# Mutating a minibinder against Mth938 domain-containing protein

A tryptophan on a loop is the landmark of this site on the target, Mth938 domain-containing protein. Its indole ring offers a broad hydrophobic face and an NH that can donate a hydrogen bond.

Target sequence: MSSPEIASLSWGQMKVQGSTKTYKDCKVWPGGSRAWDWRETGTEHSPGVQPADVEEVVKKGVQTLVIGRGMSEALKVPPSTLEYLEKQGIDVRVLQTEQAVKEYNALVAQGVRVGGVFHSTC

Starting minibinder, 64 residues: GLTLKQKLKQLLRQQVPPEELALAMKSAEKFFKHFRAENGVSDDDADEDLAREMFDQFMEDFYN

Predicted structure:
Amino acid sequence: MSSPEIASLSWGQMKVQGSTKTYKDCKVWPGGSRAWDWRETGTEHSPGVQPADVEEVVKKGVQTLVIGRGMSEALKVPPSTLEYLEKQGIDVRVLQTEQAVKEYNALVAQGVRVGGVFHSTC
Amino acid sequence: GLTLKQKLKQLLRQQVPPEELALAMKSAEKFFKHFRAENGVSDDDADEDLAREMFDQFMEDFYN
């Protein structure tokens, strides 16, 4: 299964290839996407993205994980989450979300098994 | 009178702690572009109810 492209990004709105939904925050992986609902894990902007937020994507078997930390970079990515990903052998890219989407789509075009979690507001 | 963006920034200065204010102001610039495009409003449409609605939507995004 190939990784879907992110078709569009604007404040609070994301569309992903193969999905009819418009997401606010989203998770993507080879063959799928869904809404990233912070209530599932209790995530807040600080201390930020938790291992539980990325575990679902990791378990899909990705080489690279892209994290979009917000349009204004308000979402933190704490060391515990980076350490979790390192232990999984995953190359991690943490970027402002506009840059994260560009990086993610470039990796898709290269045929990399790339996944991502993206925050599309602050 | 203040413009719509100026009203937003005034409300932010009143309610956002100083240590978060710079990020809130940066975020609000990007949000304001979206809000105007989505709602078809002018910066000169400085209605108080509209300014409050805009501020409430931004604060929801900024903290949630």

All structures and outcomes described here are computed predictions about the interface, not measurements.

At the start, the binder's helix 2 sets F31 and H34 against that tryptophan, target W11, while K30 forms a salt bridge with target E98 and S27 hydrogen-bonds to target S72. Helix 3 contributes D61 and F62. Mutations are always in the binder, and each variant is made from the running best and compared with it.

## K33E/V41P

Neither K33 in helix 2 nor V41 in the following loop has a steady contact with the target. The pair is expected to help, and this variant becomes the running best.

P41 makes no lasting contact either, and E33 lies near target E98, a like charge that hardly explains a gain. Elsewhere, binder K26 now hydrogen-bonds to the backbone of target S72, and H34 meets target S10. Proline may stiffen the loop and settle helix 2, but the two mutations cannot be separated.

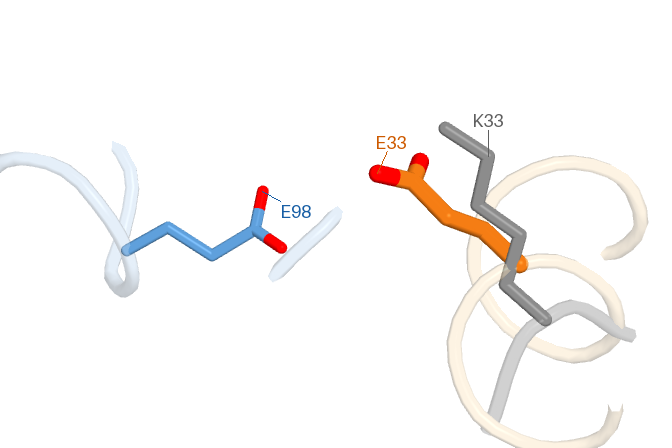
K33E near target E98, with the old binder laid onto the new pose, the old side chain gray, the new one orange and the target blue. Throughout, dashed lines are the polar contacts of just the one model drawn; only those that persist from model to model count as bonds in the text.

## F31S/D61E

F31 lies against target W11, while D61 hydrogen-bonds to W11 and touches target T121. By the model, this variant is far less likely to bind, and it is dropped. No reliable pose emerges. Serine gives up an aromatic surface, and the longer glutamate may misplace the hydrogen bond.

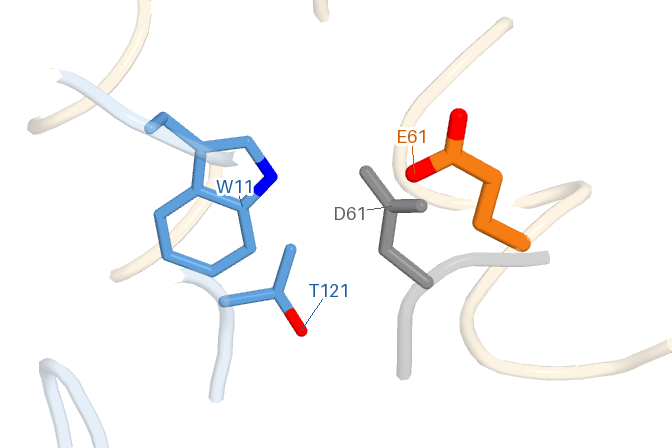
D61E laid onto the earlier pose, with target W11 and T121.

## F31W/E38D

Both mutations are in helix 2, where F31 touches target W11 and E38 hydrogen-bonds to target S10. Together they are expected to hurt, so neither is kept. W31 and D38 retain those partners, and binder H34 adds packing against target E98. The contacts do not explain the loss.

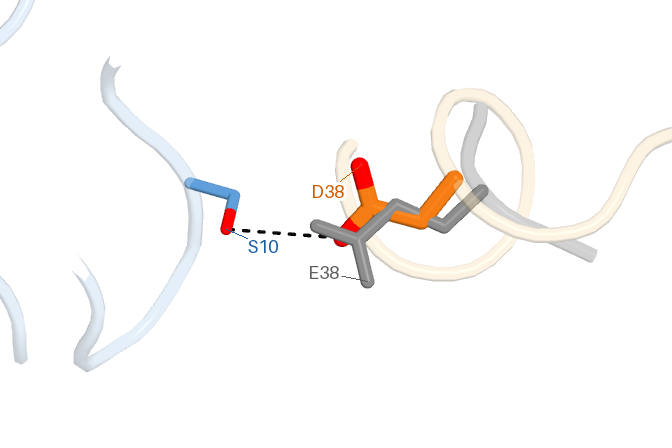
E38D beside target S10.

## F31W/H34N

F31 shares target W11 with H34, which also touches target S10 and M71 and hydrogen-bonds to E98. The model finds this variant much less likely to bind and cannot place it with confidence. Asparagine can form hydrogen bonds but has no ring, so lost packing may compound any cost of the bulkier W31.

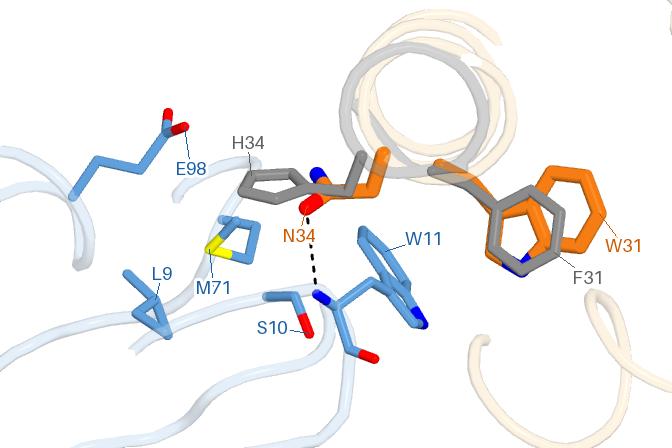
H34N and F31W among target L9, S10, W11, M71 and E98.

## F31D/D61P/F62G

F31 and D61 both contact target W11, and F62 rests on target C122. These mutations are expected to hurt badly, and the pose becomes uncertain. Plausible causes include the loss of aromatic rings, a charge beside the indole face, and the tendency of proline and glycine to destabilize a helix.

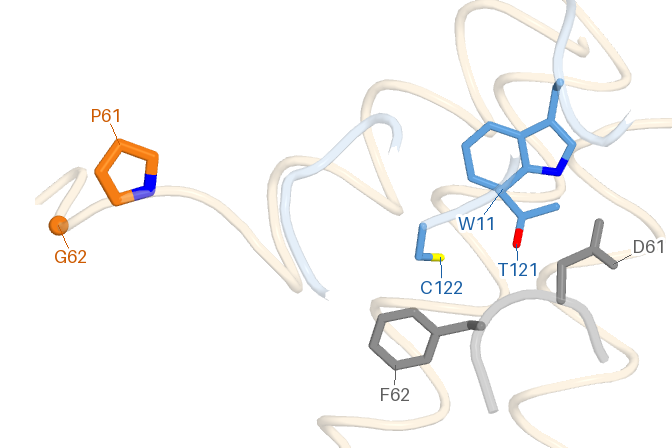
D61P and F62G laid onto the earlier pose, with target W11, T121 and C122.

## L23V/D61E

L23 in helix 2 touches target A74, and D61 holds its hydrogen bond to target W11. Binding is far less likely, by the model, with no dependable pose to inspect. A second large loss involving D61E suggests that the acid's length matters, although valine's shorter reach and poorer fit in helices could contribute.

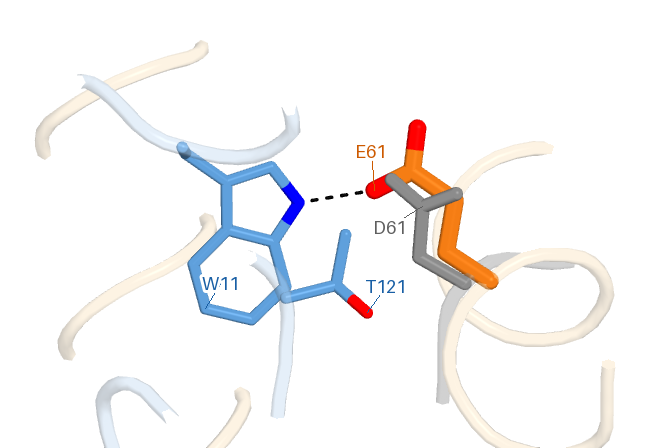
D61E with target W11 and T121.

## H34F/D49E

H34 sits among target S10, W11 and M71 and hydrogen-bonds to E98, whereas D49 in helix 3 has no regular target partner. This variant is more likely to bind, by the model, and both mutations are carried forward.

F34 keeps the same neighbors, trading the hydrogen bond for packing against E98. Binder S27 gains contact with target C122, while K30 and D61 lose their packing against W11, though the D61 hydrogen bond survives. The larger, more hydrophobic ring probably fills this spot better, but D49E may share the credit.

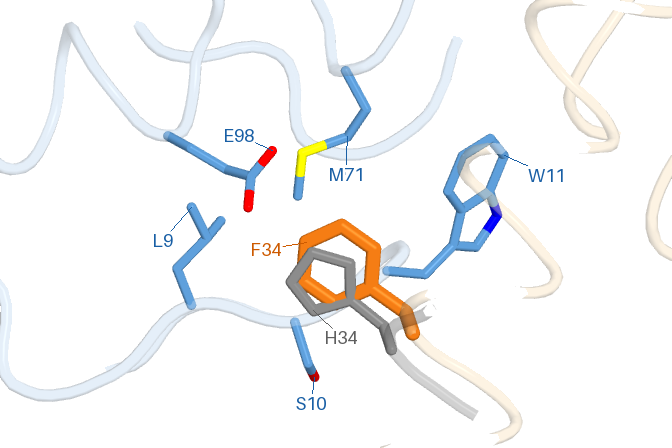
H34F among target L9, S10, W11, M71 and E98.

## L23F/E38D

L23 contacts target A74, and E38 hydrogen-bonds to target S10. The mutations are expected to make little difference, and the running best stands. F23 reaches target S72 as well as A74, and D38 keeps the hydrogen bond. However, binder K26 loses its salt bridge to target E73 and its packing against S72, and S27 leaves target C122, so gains and losses may cancel.

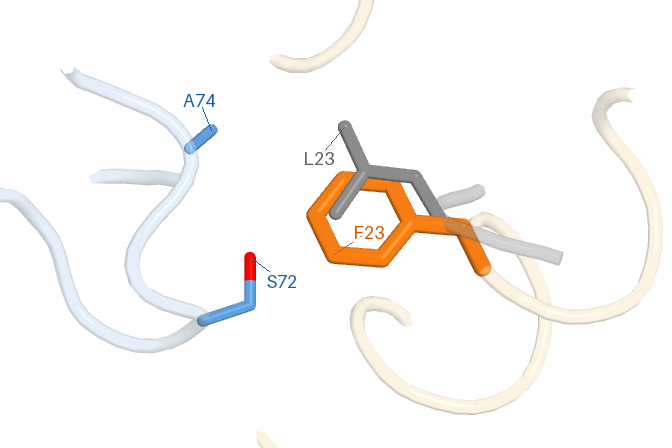
L23F beside target S72 and A74.

## F34H/E38M

F34 nestles among target S10, W11, M71 and E98, with E38 bonded to S10 one turn along the helix. This pair is expected to hurt and is set aside. H34 recovers its hydrogen bond to E98, and binder K30 and D61 lean on W11 again, but M38 finds no steady partner. The result fits a preference for phenylalanine at 34, a useful hydrogen bond at 38, or both.

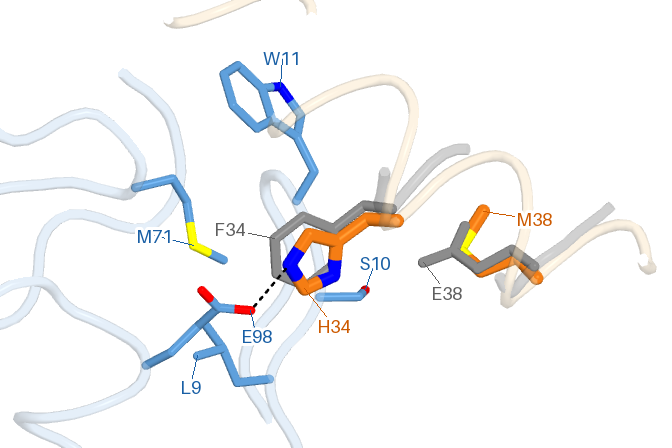
F34H and E38M with target L9, S10, W11, M71 and E98.

## A51L/E53P/M54L

A51, E53 and M54 lie in helix 3, none in sustained contact with the target. The model rates the variant more likely to bind, making it the running best.

The new residues make no sustained contact either, and binder F58 loses its packing against target W11, so the contacts leave the gain unexplained. The mutations may alter how helix 3 sits within the binder.

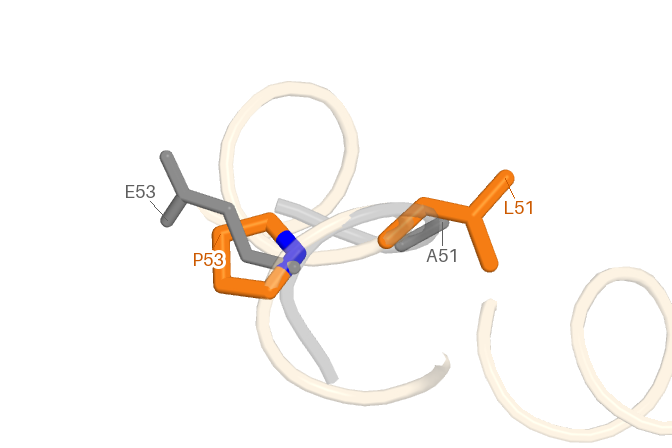
A51L and E53P, with no target residue close enough to draw.

## K26R/F62Y

K26 in helix 2 touches target S72, hydrogen-bonds to its backbone and forms a salt bridge with target E73. F62 lies on target C122. The pair is expected to hurt greatly and is discarded.

Y62 still meets C122, but R26 holds none of the lysine's contacts. Binder K30 regains target W11 and E33 is no longer close to target E98, without rescuing the design. Arginine's broad tip may not fit where lysine's does, although tyrosine's hydroxyl could also carry a cost.

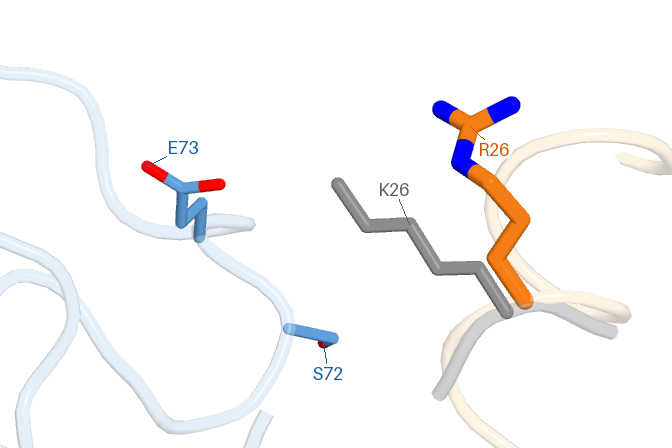
K26R with target S72 and E73.

## F31W/N64H

F31 rests against target W11, while the terminal N64 only grazes target K24, W38 and H45. By the model, the variant is less likely to bind. Both new residues keep the old contacts, so no clear cause appears. Every variant with F31W has lost ground, hinting that tryptophan is too bulky here.

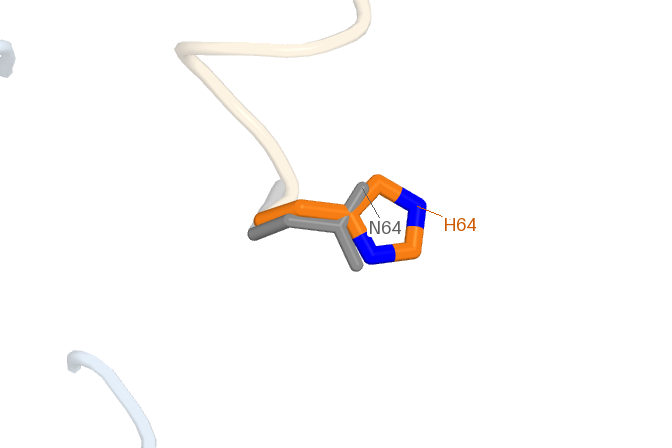
N64H, with no target residue near enough to be shown.

## E38L/Q57V

E38 supplies a hydrogen bond to target S10, and Q57 in helix 3 brushes target W11. Binding becomes much less likely in the model, which yields no trustworthy pose. Leucine, like methionine earlier, cannot replace the acid's hydrogen bond, and valine may also weaken helix 3.

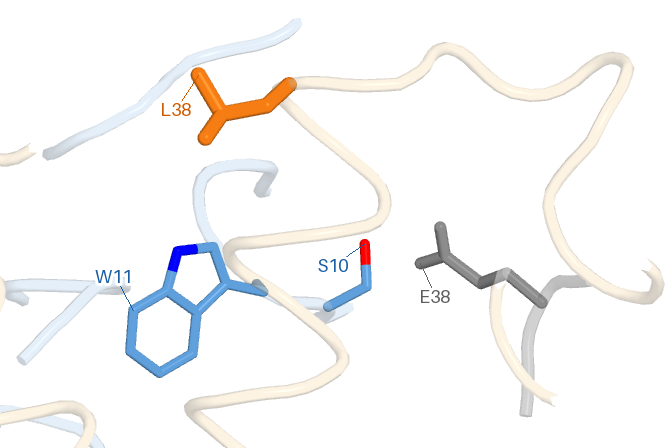
E38L laid onto the earlier pose, with target S10 and W11.

## F34G/D61Q

F34 contacts target S10, W11, M71 and E98, while D61 engages target W11 and T121. The mutations are expected to hurt severely, leaving the binder's placement unresolved. Glycine removes the ring and may loosen helix 2, while glutamine is longer than aspartate and lacks its charge.

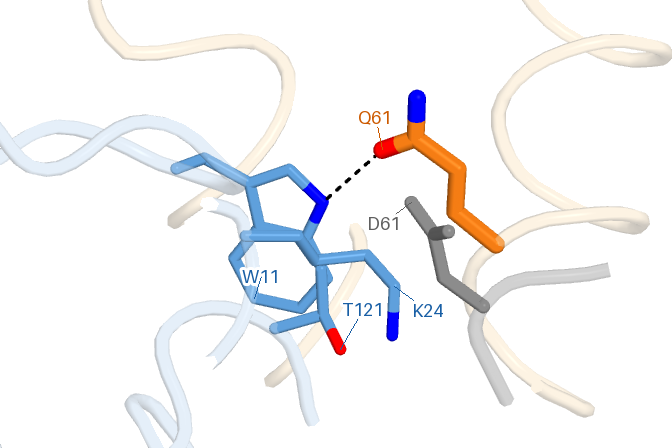
D61Q with target W11, K24 and T121.

## F34I/F58V/D61E

F34 and D61 both meet target W11, and F58 in helix 3 makes only glancing contact with target C122. This variant is far less likely to bind, by the model, and has no convincing pose. Branched isoleucine may be a poor substitute for a flat ring, but D61E or lost internal packing at 58 could equally be responsible.

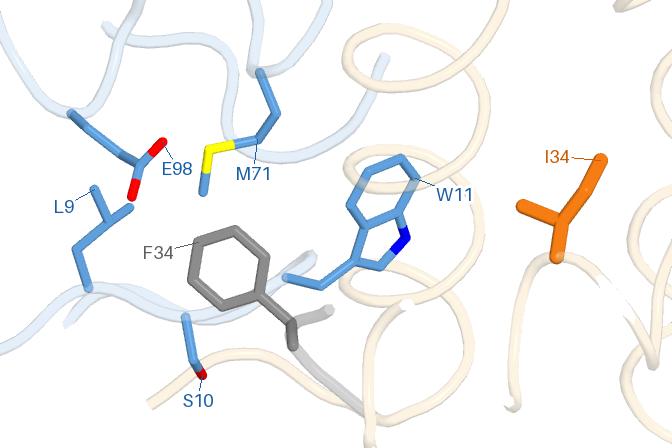
F34I laid onto the earlier pose, among target L9, S10, W11, M71 and E98.

## L23M/F31A

L23 lies against target A74, and F31 against target W11. The pair is expected to hurt a great deal. M23 and A31 still touch the same partners, but alanine's methyl group can cover much less of an indole than a phenyl ring can. That lost surface is a likely cause, though L23M is not tested alone.

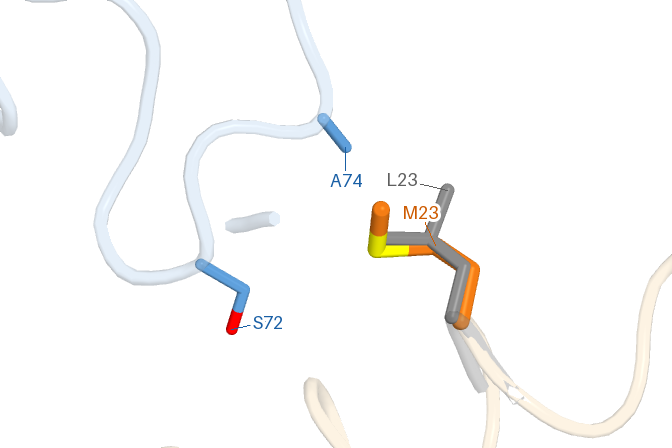
L23M beside target S72 and A74.

## Q6E/P53S

Q6 in helix 1 and P53 in helix 3 have no persistent target contacts. The variant is about as likely to bind as the running best, by the model, and is not adopted. E6 and S53 gain no partners. The tie suggests that proline at 53 is not essential to the earlier gain from helix 3.

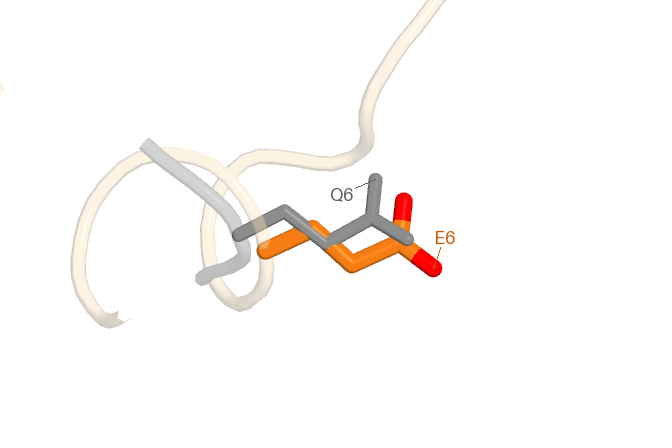
Q6E, with no target residue within drawing range.

## A28V/F35Y

A28 and F35 belong to helix 2, but neither steadily touches the target. These mutations are expected neither to help nor to hurt, so the running best stays. V28 and Y35 remain without partners. Binder K30 gains contact with target S72 and the N64 backbone hydrogen-bonds to target K24, a reminder that added contacts need not improve a prediction.

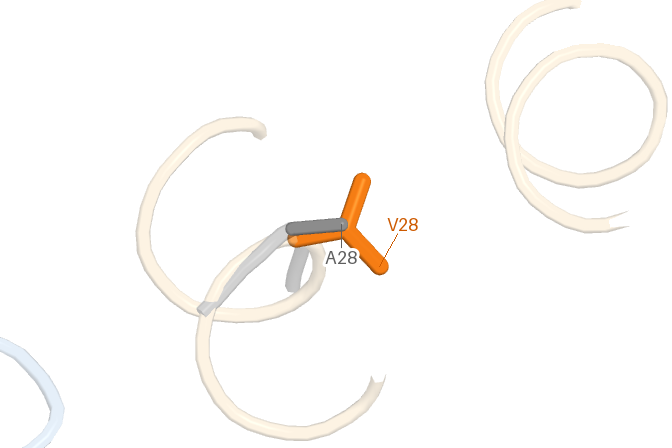
A28V, with no target residue close enough to appear.

## The final design: K33E/H34F/V41P/D49E/A51L/E53P/M54L

The overall best is the variant that added A51L/E53P/M54L to K33E/V41P and H34F/D49E. By the model, it is far more likely to bind than the starting design, and its interface is predicted with confidence.

Final sequence: GLTLKQKLKQLLRQQVPPEELALAMKSAEKFFEFFRAENGPSDDDADEELLRPLFDQFMEDFYN

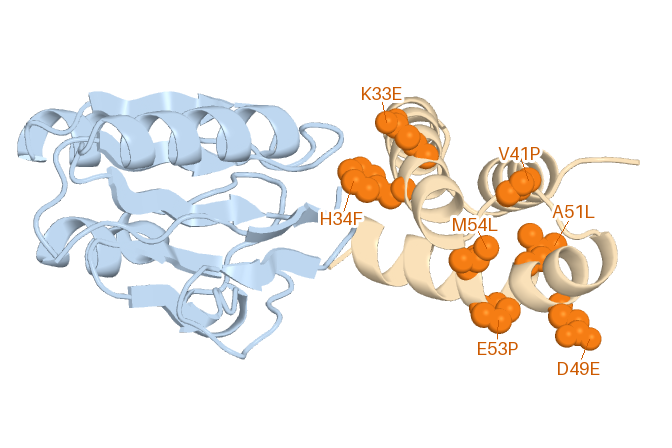
The whole final complex, with the target pale blue, the binder pale orange and side chains that differ from the start as orange spheres.

## What this target wants from a binder

The predictions favor surrounding target W11 with phenylalanines at binder positions 31 and 34 and a short hydrogen-bonding aspartate at 61. Nearby, position 38 suits an acid that bonds to target S10, which both glutamate and aspartate can do.

Along target loop 71–74, the favored design has lysine at 26 for the S72 backbone and E73, serine at 27 for S72, and a hydrophobic residue such as leucine at 23 for A74. Binder K30 lies on target M71 and pairs with E98, while binder F62 covers target C122. Positions 27 and 30 are never mutated, so their roles rest on modelled contacts alone.

The predictions disfavor shrinking or enlarging F31, removing the ring at 34, replacing D61 even with glutamate, making 38 hydrophobic, and the seemingly conservative K26R/F62Y. Mutations away from the interface can be expected to help in some combinations. Because every variant changes several residues, each single-position preference remains an inference.